Researcher: Our target is a YetF domain-containing protein from Clostridium, possibly just one domain of it. The site spans several strands and the loops and helices beside them, and the binder is an antibody Fv.

The target sequence is MPIIYVLDGHVNKNALTTSGKNKYWIEHELKKHHINSIKDVLIAMIDTQGQFVYQLYDKNEKEKGAKK

The starting design is VH: QVQLVQSGGEVKKPGASVKVSCKASGYSFRLRYISWVRQAPGQGLEWMGWINPSSGKTNYEQKFQGRVTMTTDTSTGTAYMELRSLTSDDTAVYYCARALTAEDIGYRFGFLLVWGQGTTVTVSS VL: DIQLTQSPDSLAVSLGERATINCKSSQSLFDSKRGINYLAWYQQKPGQPPKLLIYWASQRYSGVPDRFSGSGSGTDFTLTISSLQAEDVAVYYCQQYLQDPLTFGGGTKVDIK

In silico complex, binder last:
């Protein structure tokens, strides 16, 4: 069963707890890929093969869709 | 963190059009599909279509083809749904909701994470 | 198009007891390559928009209490509330997202007995 740990810039706390992991584990996994903020992460997950896969937001998206 | 704020309720006569706005906040607008879902009084949820703000591409449910137009304004982070040729059967609460697609890793997530507060449209003569 | 049939249409459950809601799909929602089912569950309280509870048939969304669980695969799915609380009075919907058009079940109203 694949497991999503970060979705839309937010940690899924239920996924961490069910997997016996904590917030430091997910931060460490992201740091291995030079990702320093969870808010930059569209999705981060473990697939059925146990591979850590992720997608980030485009840098330009951080400047749009906010305010008025 | 992310909110979808919709325009206020409207009362319309049959044959008129309505255009509902849905303003997104936060990082998510460009890579997040916006679906529009309506709910008639006392009824269930009915999907109307989605728009991809990044490309402007849409996919409308067959029932609404030719009557609905979904658009976005990326400079303001706002999605719009216009429904034309209204009848009393179109009386409903209209919701916008965001779904994700993670195209770089080949995952589609058509579940709806964040919903707007809803816009009531009443069509009466 | 994929049709979703929920049962029952309504149910009344004593406070603290188990509530069970079923959703049957006209087609399999299972993706064998990815090991997931394209089914979500939503809770809708009066005057409010729906809120996501469960995705991939069994994964709780962030912040959803652990008394909510989803199970099933293929065409038959279940939402279970293990110990009904007063704040769980709502209408519950299943939704498939395997393919467009996205479709919802007809809803199940849950009340306290």
């Amino acid at each position: 069963m694949p497991i999503i740990y970060v979705l839309d810039g937010h940690v899924n706390k239920n996924a961490l707890t069910t997997s016996g992991k904590n917030k430091y584990w997910i931060e460490h996994e992201l740091k291995k890929h030079h990702i320093n903020s969870i808010k930059d992460v569209l999705i981060a997950m473990i697939d059925t093969q146990g591979q850590f896969v992720y997608q980030l937001y485009d840098k330009n998206e951080k400047e749009k869709g906010a305010k008025k | 963190q992310v909110q979808l704020v919709q325009s206020g309720g409207e009362v319309k006569k049959p044959g008129a059009s309505v255009k509902v706005s849905c303003k997104a906040s936060g990082y998510s607008f460009r890579l997040r599909y916006i679906s529009w879902v309506r709910q008639a009084p006392g009824q269930g949820l009915e999907w109307m279509g989605w728009i991809n703000p990044s490309s402007g591409k849409t996919n409308y449910e067959q029932k609404f083809q030719g009557r609905v137009t979904m658009t976005t304004d990326t400079s303001t982070g706002t999605a719009y749904m216009e429904l034309r040729s209204l009848t009393s059967d179109d009386t409903a609460v209209y919701y916008c909701a965001r779904a994700l697609t993670a195209e770089d890793i080949g995952y589609r997530f058509g579940f709806l994470l964040v919903w707007g507060q809803g816009t009531t449209v009443t069509v009466s003569s | 198009d994929i049709q979703l049939t929920q049962s029952p249409d309504s149910l009344a459950v004593s406070l603290g007891e188990r509530a069970t809601i079923n959703c049957k799909s006209s087609q399999s929602l299972f993706d064998s390559k990815r090991g997931i089912n394209y089914l979500a569950w939503y809770q809708q309280k009066p005057g409010q928009p729906p809120k996501l509870l469960i995705y991939w048939a069994s994964q709780r969304y962030s912040g959803v209490p652990d008394r909510f669980s989803g199970s099933g695969s293929g065409t038959d799915f279940t939402l279970t509330i293990s110990s009904l609380q007063a704040e769980d009075v709502a209408v519950y919907y299943c939704q498939q997202y395997l393919q467009d058009p996205l479709t919802f079940g007809g809803g199940t109203k849950v009340d306290i007995k």

Modeller: The structures here are computed, so every effect on binding is a prediction, not a measurement. Numbering runs sequentially along each chain. Binder residues are marked heavy or light, and all others are the target's. Each candidate is built on and compared with the template, the best design so far.

Researcher: Light Lys33 grazes Thr48, while light Arg60 lies against Asn14 and makes a backbone hydrogen bond to Asn12. What if we change light lysine 33 to arginine and light arginine 60 to methionine?

Modeller: Predicted binding is unchanged, so the template stays. The same contacts persist, and a backbone bond need not depend on the side chain.

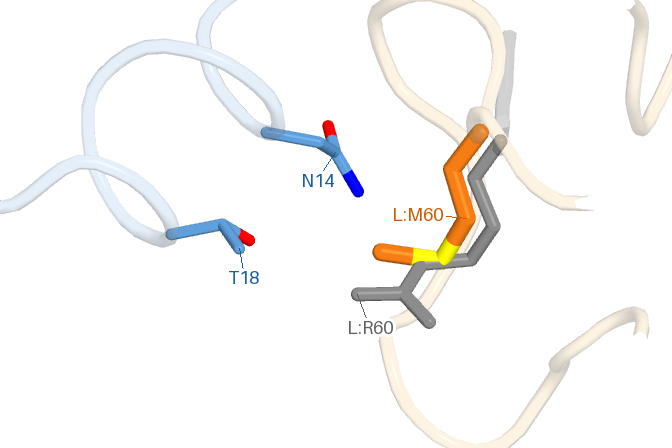
Light arginine 60 to methionine, with the old side chain gray, the new one orange, and target Asn14 and Thr18 blue. Here and below, any dashes link polar atoms that lie close in one sampled model; the discussion ignores those that don't recur across predictions.

Researcher: Heavy Asp104 contacts Gln55 and bonds to it through the backbone, and light Arg34 skims Pro2 and Thr48. How about heavy aspartate 104 to isoleucine with light arginine 34 to lysine?

Modeller: This candidate is about as likely to bind, by the model, and is set aside. Heavy Ile104 still meets Gln55 but loses the hydrogen bond, while light Lys34 remains peripheral.

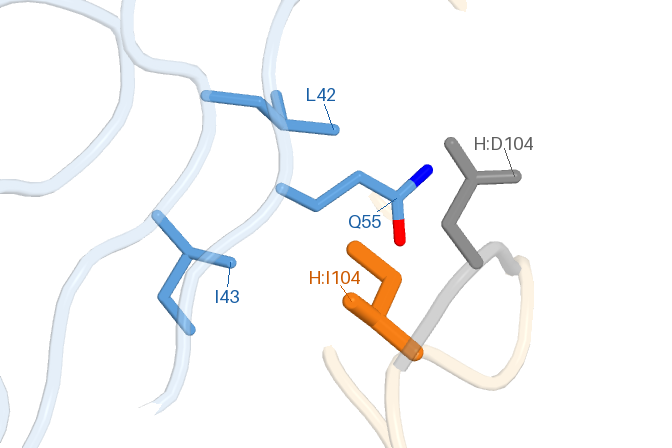
Heavy aspartate 104 to isoleucine near target Leu42, Ile43 and Gln55, with the old binder laid onto the new pose.

Researcher: Heavy Tyr27 just reaches Lys39, and heavy Tyr107 rests on Met45. What comes of heavy tyrosine 27 to tryptophan and heavy tyrosine 107 to phenylalanine?

Modeller: Expected binding is much the same, and neither is kept. Heavy Trp27 only brushes Tyr57. Heavy Phe107 retains Met45, suggesting that this contact needs no hydroxyl.

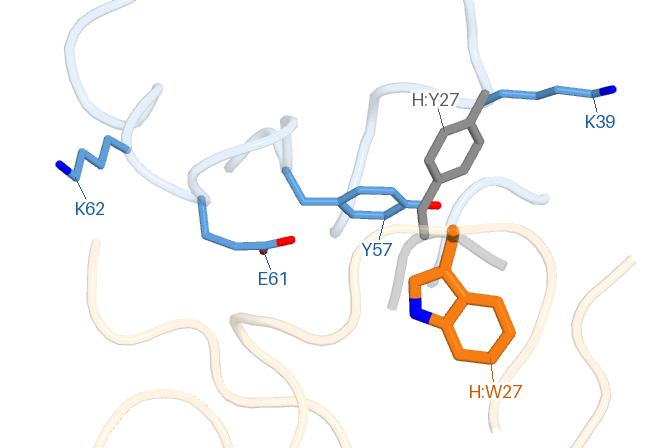
Heavy tyrosine 27 to tryptophan, with target Lys39, Tyr57, Glu61 and Lys62.

Researcher: Light Tyr55, in the framework, touches Ile4 and hydrogen-bonds to Asn12, and light Gln59 sits against Met1. Suppose we change light tyrosine 55 to phenylalanine and light glutamine 59 to valine?

Modeller: The template stands, with predicted binding unchanged. Light Phe55 loses the Asn12 bond but meets both Ile4 and Leu7, while light Val59 hardly reaches Met1. Added nonpolar contact may offset the losses.

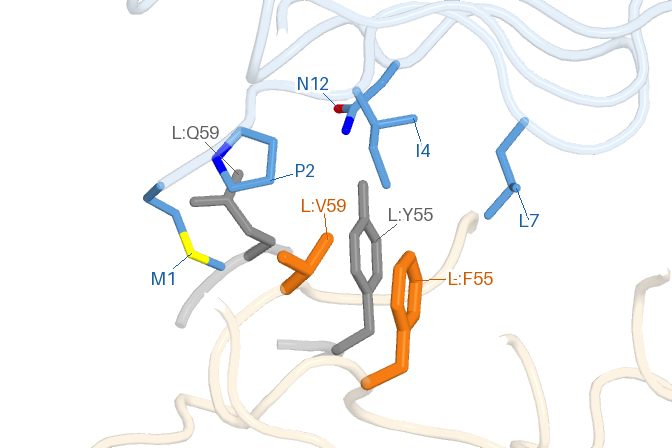
Light tyrosine 55 to phenylalanine and glutamine 59 to valine, with target Met1, Ile4, Leu7 and Asn12.

Researcher: Consider heavy tyrosine 27 to histidine, light glycine 35 to tyrosine and light serine 62 to tryptophan. The old tyrosine grazes Lys39, the glycine skims Met1, Pro2 and Thr48, and the serine contacts Asn12.

Modeller: That is expected to be a comparable binder and is not carried forward. Heavy His27 meets Tyr57 and light Trp62 meets His10, while light Tyr35 stays marginal. Heavy Asp104 loses Gln55, perhaps cancelling any gain.

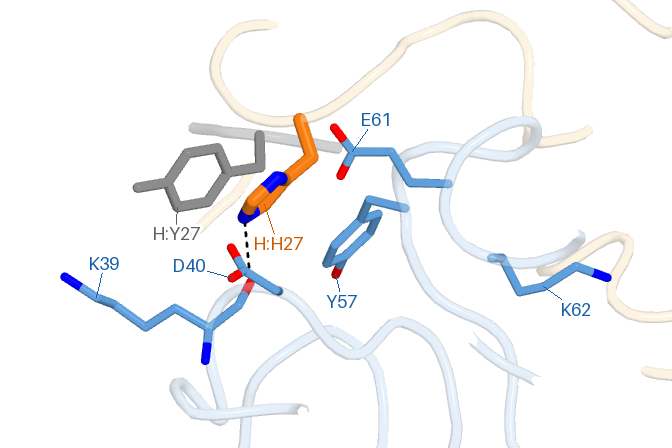
Heavy tyrosine 27 to histidine, with target Lys39, Asp40, Tyr57 and Glu61.

Researcher: Heavy Arg30 leans on Glu61, and heavy Arg32 lightly touches Leu42 and Tyr57. What about heavy arginine 30 to asparagine with heavy arginine 32 to phenylalanine?

Modeller: Predicted binding holds level, so both are dropped. Heavy Phe32 settles against Asp8, Leu42 and Tyr57, but heavy Asn30 scarcely reaches Glu61 and heavy Asp104 lets go of Gln55. It looks like an even trade.

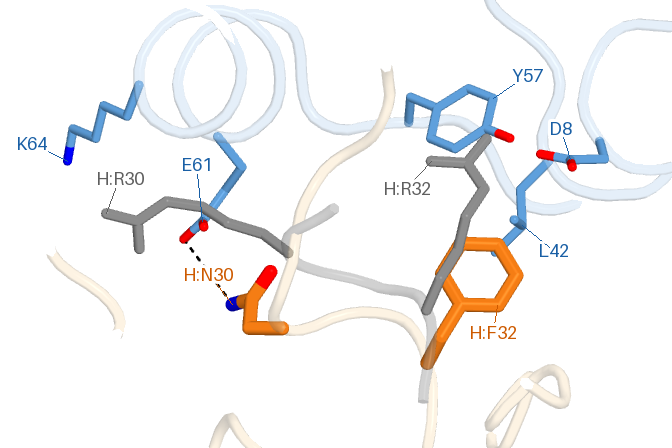
Heavy arginine 32 to phenylalanine and arginine 30 to asparagine, with target Asp8, Leu42, Tyr57 and Glu61.

Researcher: Take heavy tyrosine 27 to valine, light glutamine 59 to lysine and light arginine 60 to lysine. The originals respectively brush Lys39, contact Met1, and engage Asn12 and Asn14.

Modeller: By the model, it is no more or less likely to bind, and the template remains. Heavy Val27 grazes Ala66 and light Lys59 keeps Met1. Light Lys60 loses the Asn12 backbone bond, which seems dispensable in this combination.

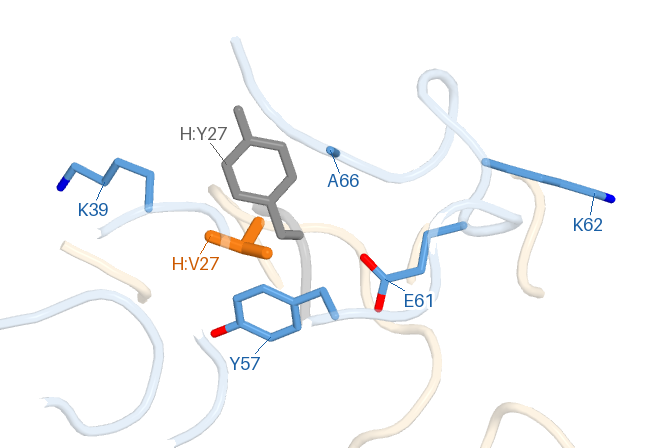
Heavy tyrosine 27 to valine, with target Lys39, Tyr57, Glu61 and Ala66.

Researcher: With heavy Arg30 against Glu61 and light Ser58 just reaching Met1, what follows from heavy arginine 30 to glutamate and light serine 58 to valine?

Modeller: Predicted binding is about the same, and neither is adopted. Heavy Glu30 puts a negative charge near Glu61, a likely penalty that closer contact between light Val58 and Met1 may balance.

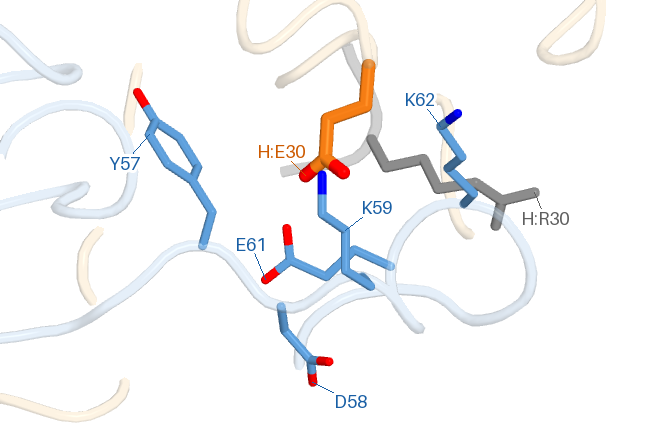
Heavy arginine 30 to glutamate near target Tyr57, Asp58 and Glu61, with the old binder laid onto the new pose.

Researcher: Heavy Ser28 has no lasting target contact, and light Gly35 skims Met1, Pro2 and Thr48. How do heavy serine 28 to glycine and light glycine 35 to lysine fare?

Modeller: The pair is predicted to improve binding, and this candidate becomes the template. Light Lys35, in CDR-L1, now lies against Thr48, plausibly because its long side chain spans the gap. Heavy Gly28 makes no lasting contact but could alter its loop, so the credit cannot be divided.

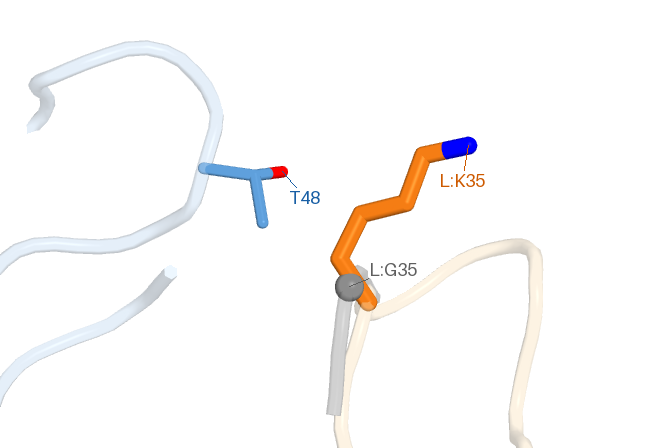
Light glycine 35 to lysine, with target Thr48.

Researcher: Now heavy Phe29 grazes Glu63, heavy Arg30 grazes Tyr57 and Glu61, and heavy Asp104 holds Gln55. What about phenylalanine 29 to glutamine, arginine 30 to valine and aspartate 104 to valine, all heavy?

Modeller: Expected binding is unchanged, as is the template. The binder shifts, with heavy Gln29 and Val30 out of contact. Heavy Val104 loses the backbone bond but touches Ile43 and Gln55, so nonpolar contact may compensate.

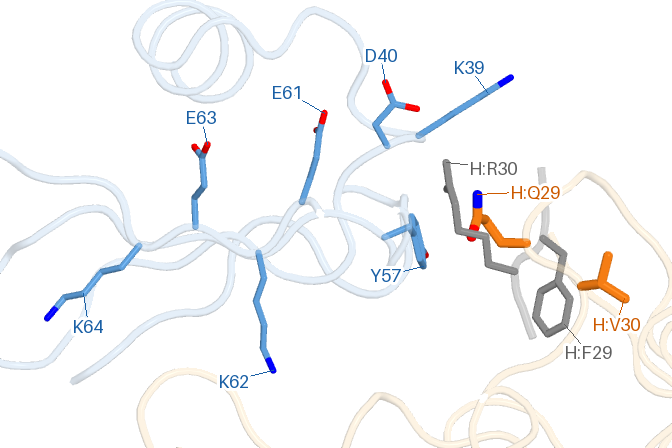
Heavy arginine 30 to valine and phenylalanine 29 to glutamine, with target Tyr57, Glu61 and Glu63.

Researcher: Heavy Phe29 brushes Glu63, heavy Leu100 nestles against Leu7, Asp8 and Leu42, and heavy Tyr107 covers Met45. Suppose the heavy chain takes phenylalanine 29 to tryptophan, leucine 100 to arginine and tyrosine 107 to valine?

Modeller: This is expected to be a far weaker binder and is discarded. Heavy Trp29 gains Glu61, Lys64 and Gly65. Heavy Arg100 keeps Leu42 and hydrogen-bonds to Gln55 but loses Leu7 and Asp8, while heavy Val107 hardly reaches Met45. Heavy Glu103 and Asp104 also lose their backbone bonds to Gln55. Disrupting the nonpolar fit of CDR-H3 is a plausible cause, though no change is isolated.

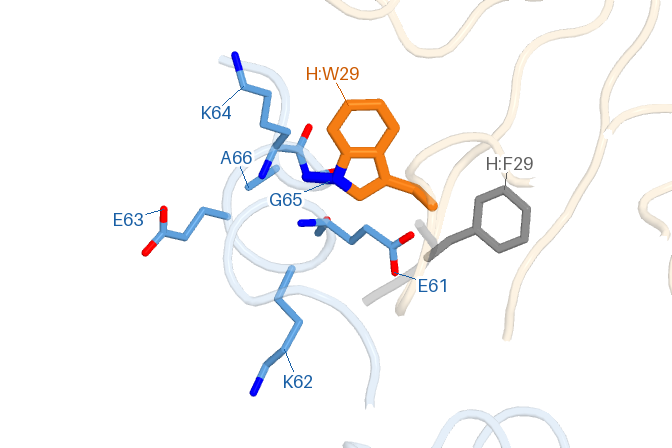
Heavy phenylalanine 29 to tryptophan near target Glu61 through Ala66, with the old binder laid onto the new pose.

Researcher: In this template, heavy Tyr27 has no persistent partner and heavy Arg30 skims Tyr57 and Glu61. What of heavy tyrosine 27 to valine with heavy arginine 30 to tyrosine?

Modeller: Predicted binding stays level, so we keep the template. Heavy Val27 contacts Tyr57 and heavy Tyr30 contacts Glu61. The contacts don't explain why no gain follows.

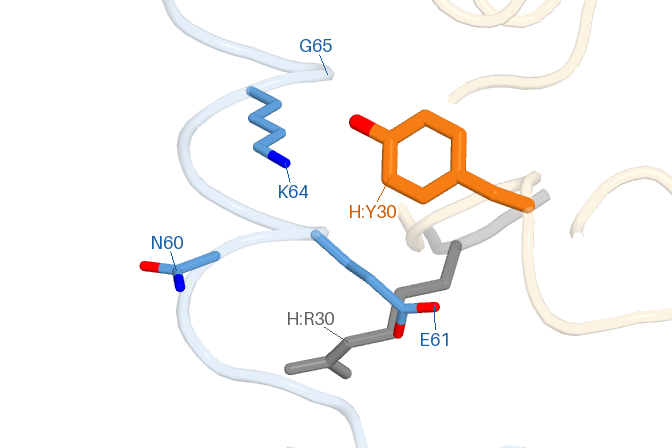
Heavy arginine 30 to tyrosine near target Asn60, Glu61 and Lys64, with the old binder laid onto the new pose.

Researcher: Heavy Gly28 lacks a regular contact, and heavy Arg98 forms a salt bridge with Asp8. What happens with heavy glycine 28 to arginine and heavy arginine 98 to serine?

Modeller: Predicted binding is greatly reduced, and neither is kept. Heavy Arg28 reaches Tyr57 and Glu61, but heavy Ser98 loses the target and the binder shifts. Losing the salt bridge is a likely cause, even though heavy Arg32 now pairs with Asp8, but either change could contribute.

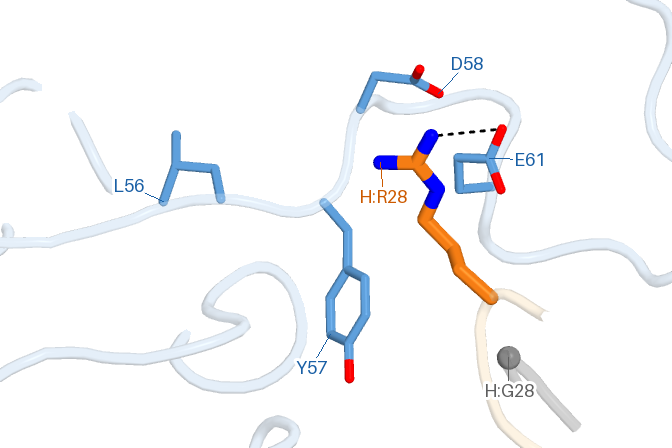
Heavy glycine 28 to arginine near target Tyr57, Asp58 and Glu61, with the old binder laid onto the new pose.

Researcher: Heavy Phe109 sits on Ile43, and light Arg60 now only brushes Asn12 and Asn14. How about heavy phenylalanine 109 to leucine and light arginine 60 to leucine?

Modeller: This candidate is more likely to bind, by the model, and both changes enter the template. Heavy Leu109 keeps Ile43, and light Leu60 makes the backbone bond to Asn12. Light Tyr55 gains Leu7, while light Gln59 leaves Met1 to contact Ile3 and hydrogen-bond to the Ile4 backbone. Together the changes may seat CDR-L2 better along that strand.

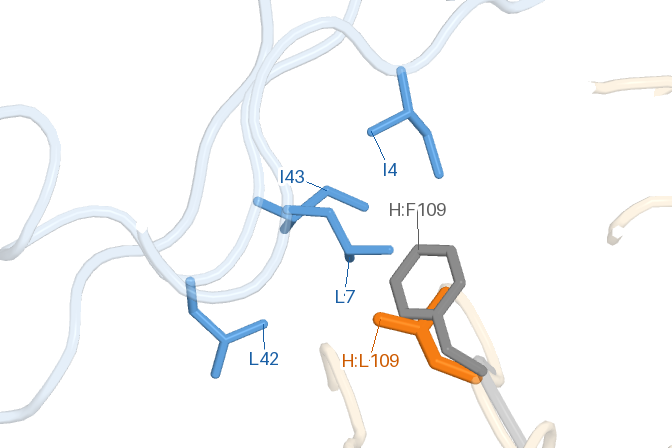
Heavy phenylalanine 109 to leucine, with target Ile4, Leu7, Leu42 and Ile43.

Researcher: Heavy Thr101 grazes Leu42 and Gln55, heavy Asp104 holds Gln55, and light Tyr61 touches Leu7. What about heavy threonine 101 to aspartate, heavy aspartate 104 to lysine and light tyrosine 61 to histidine?

Modeller: Predicted binding is improved, and all three are kept. Heavy Lys104 preserves the Gln55 contact and backbone bond and adds a salt bridge to Asp58. Light His61 trades Leu7 for a backbone bond to Asn14, heavy Asp101 stays marginal, and heavy Glu103 loses its Gln55 bond. A positive charge probably suits Asp58, though the lysine is never tested alone.

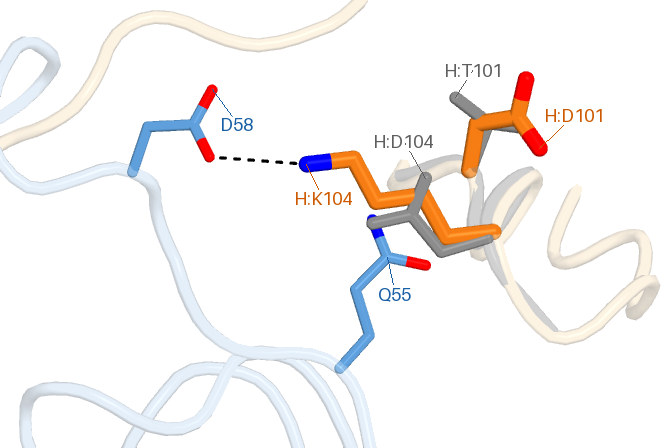
Heavy aspartate 104 to lysine and threonine 101 to aspartate, with target Gln55 and Asp58.

Researcher: Which design is best overall?

Modeller: That last candidate, which is expected to be a far stronger binder than the start and has a confidently predicted interface. It carries heavy Gly28, Asp101, Lys104 and Leu109, and light Lys35, Leu60 and His61.

Its sequence is VH: QVQLVQSGGEVKKPGASVKVSCKASGYGFRLRYISWVRQAPGQGLEWMGWINPSSGKTNYEQKFQGRVTMTTDTSTGTAYMELRSLTSDDTAVYYCARALDAEKIGYRLGFLLVWGQGTTVTVSS VL: DIQLTQSPDSLAVSLGERATINCKSSQSLFDSKRKINYLAWYQQKPGQPPKLLIYWASQLHSGVPDRFSGSGSGTDFTLTISSLQAEDVAVYYCQQYLQDPLTFGGGTKVDIK

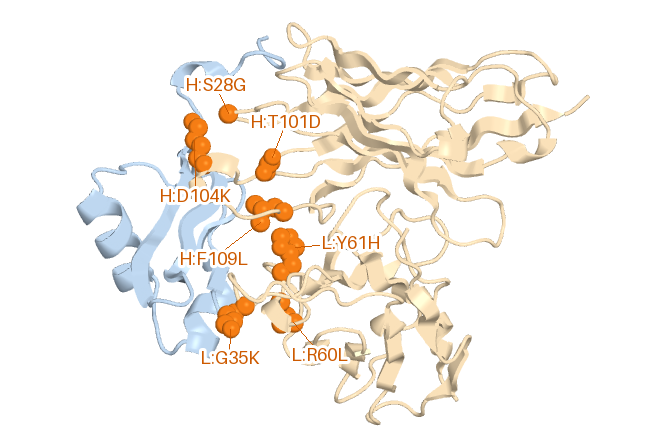
The whole final complex, with the target pale blue, the binder pale orange, and side chains that differ from the start as orange spheres.

Researcher: What does this target want from a binder?

Modeller: The predictions favor nonpolar side chains over its strands: heavy Leu100 and Phe111 at Leu7, heavy Ile105 and Leu109 at Ile43, heavy Tyr107 at Met45, and light Tyr55 and Trp56 at Ile4. Around these, they favor positive partners for the aspartates, with heavy Arg98 at Asp8 and heavy Lys104 at Asp58. Light Lys35 reaches Thr48, light Gln59 bonds to the Ile4 backbone, and light Leu60 and His61 make backbone bonds to Asn12 and Asn14.

Heavy positions 27 and 30 accept varied side chains with little predicted effect. Although the evidence comes from combined changes, the predictions argue against removing the long, positive side chain at heavy 98, or putting a charge at heavy 100 while shrinking the aromatic residue at heavy 107. New CDR-H1 contacts rescue neither in the model.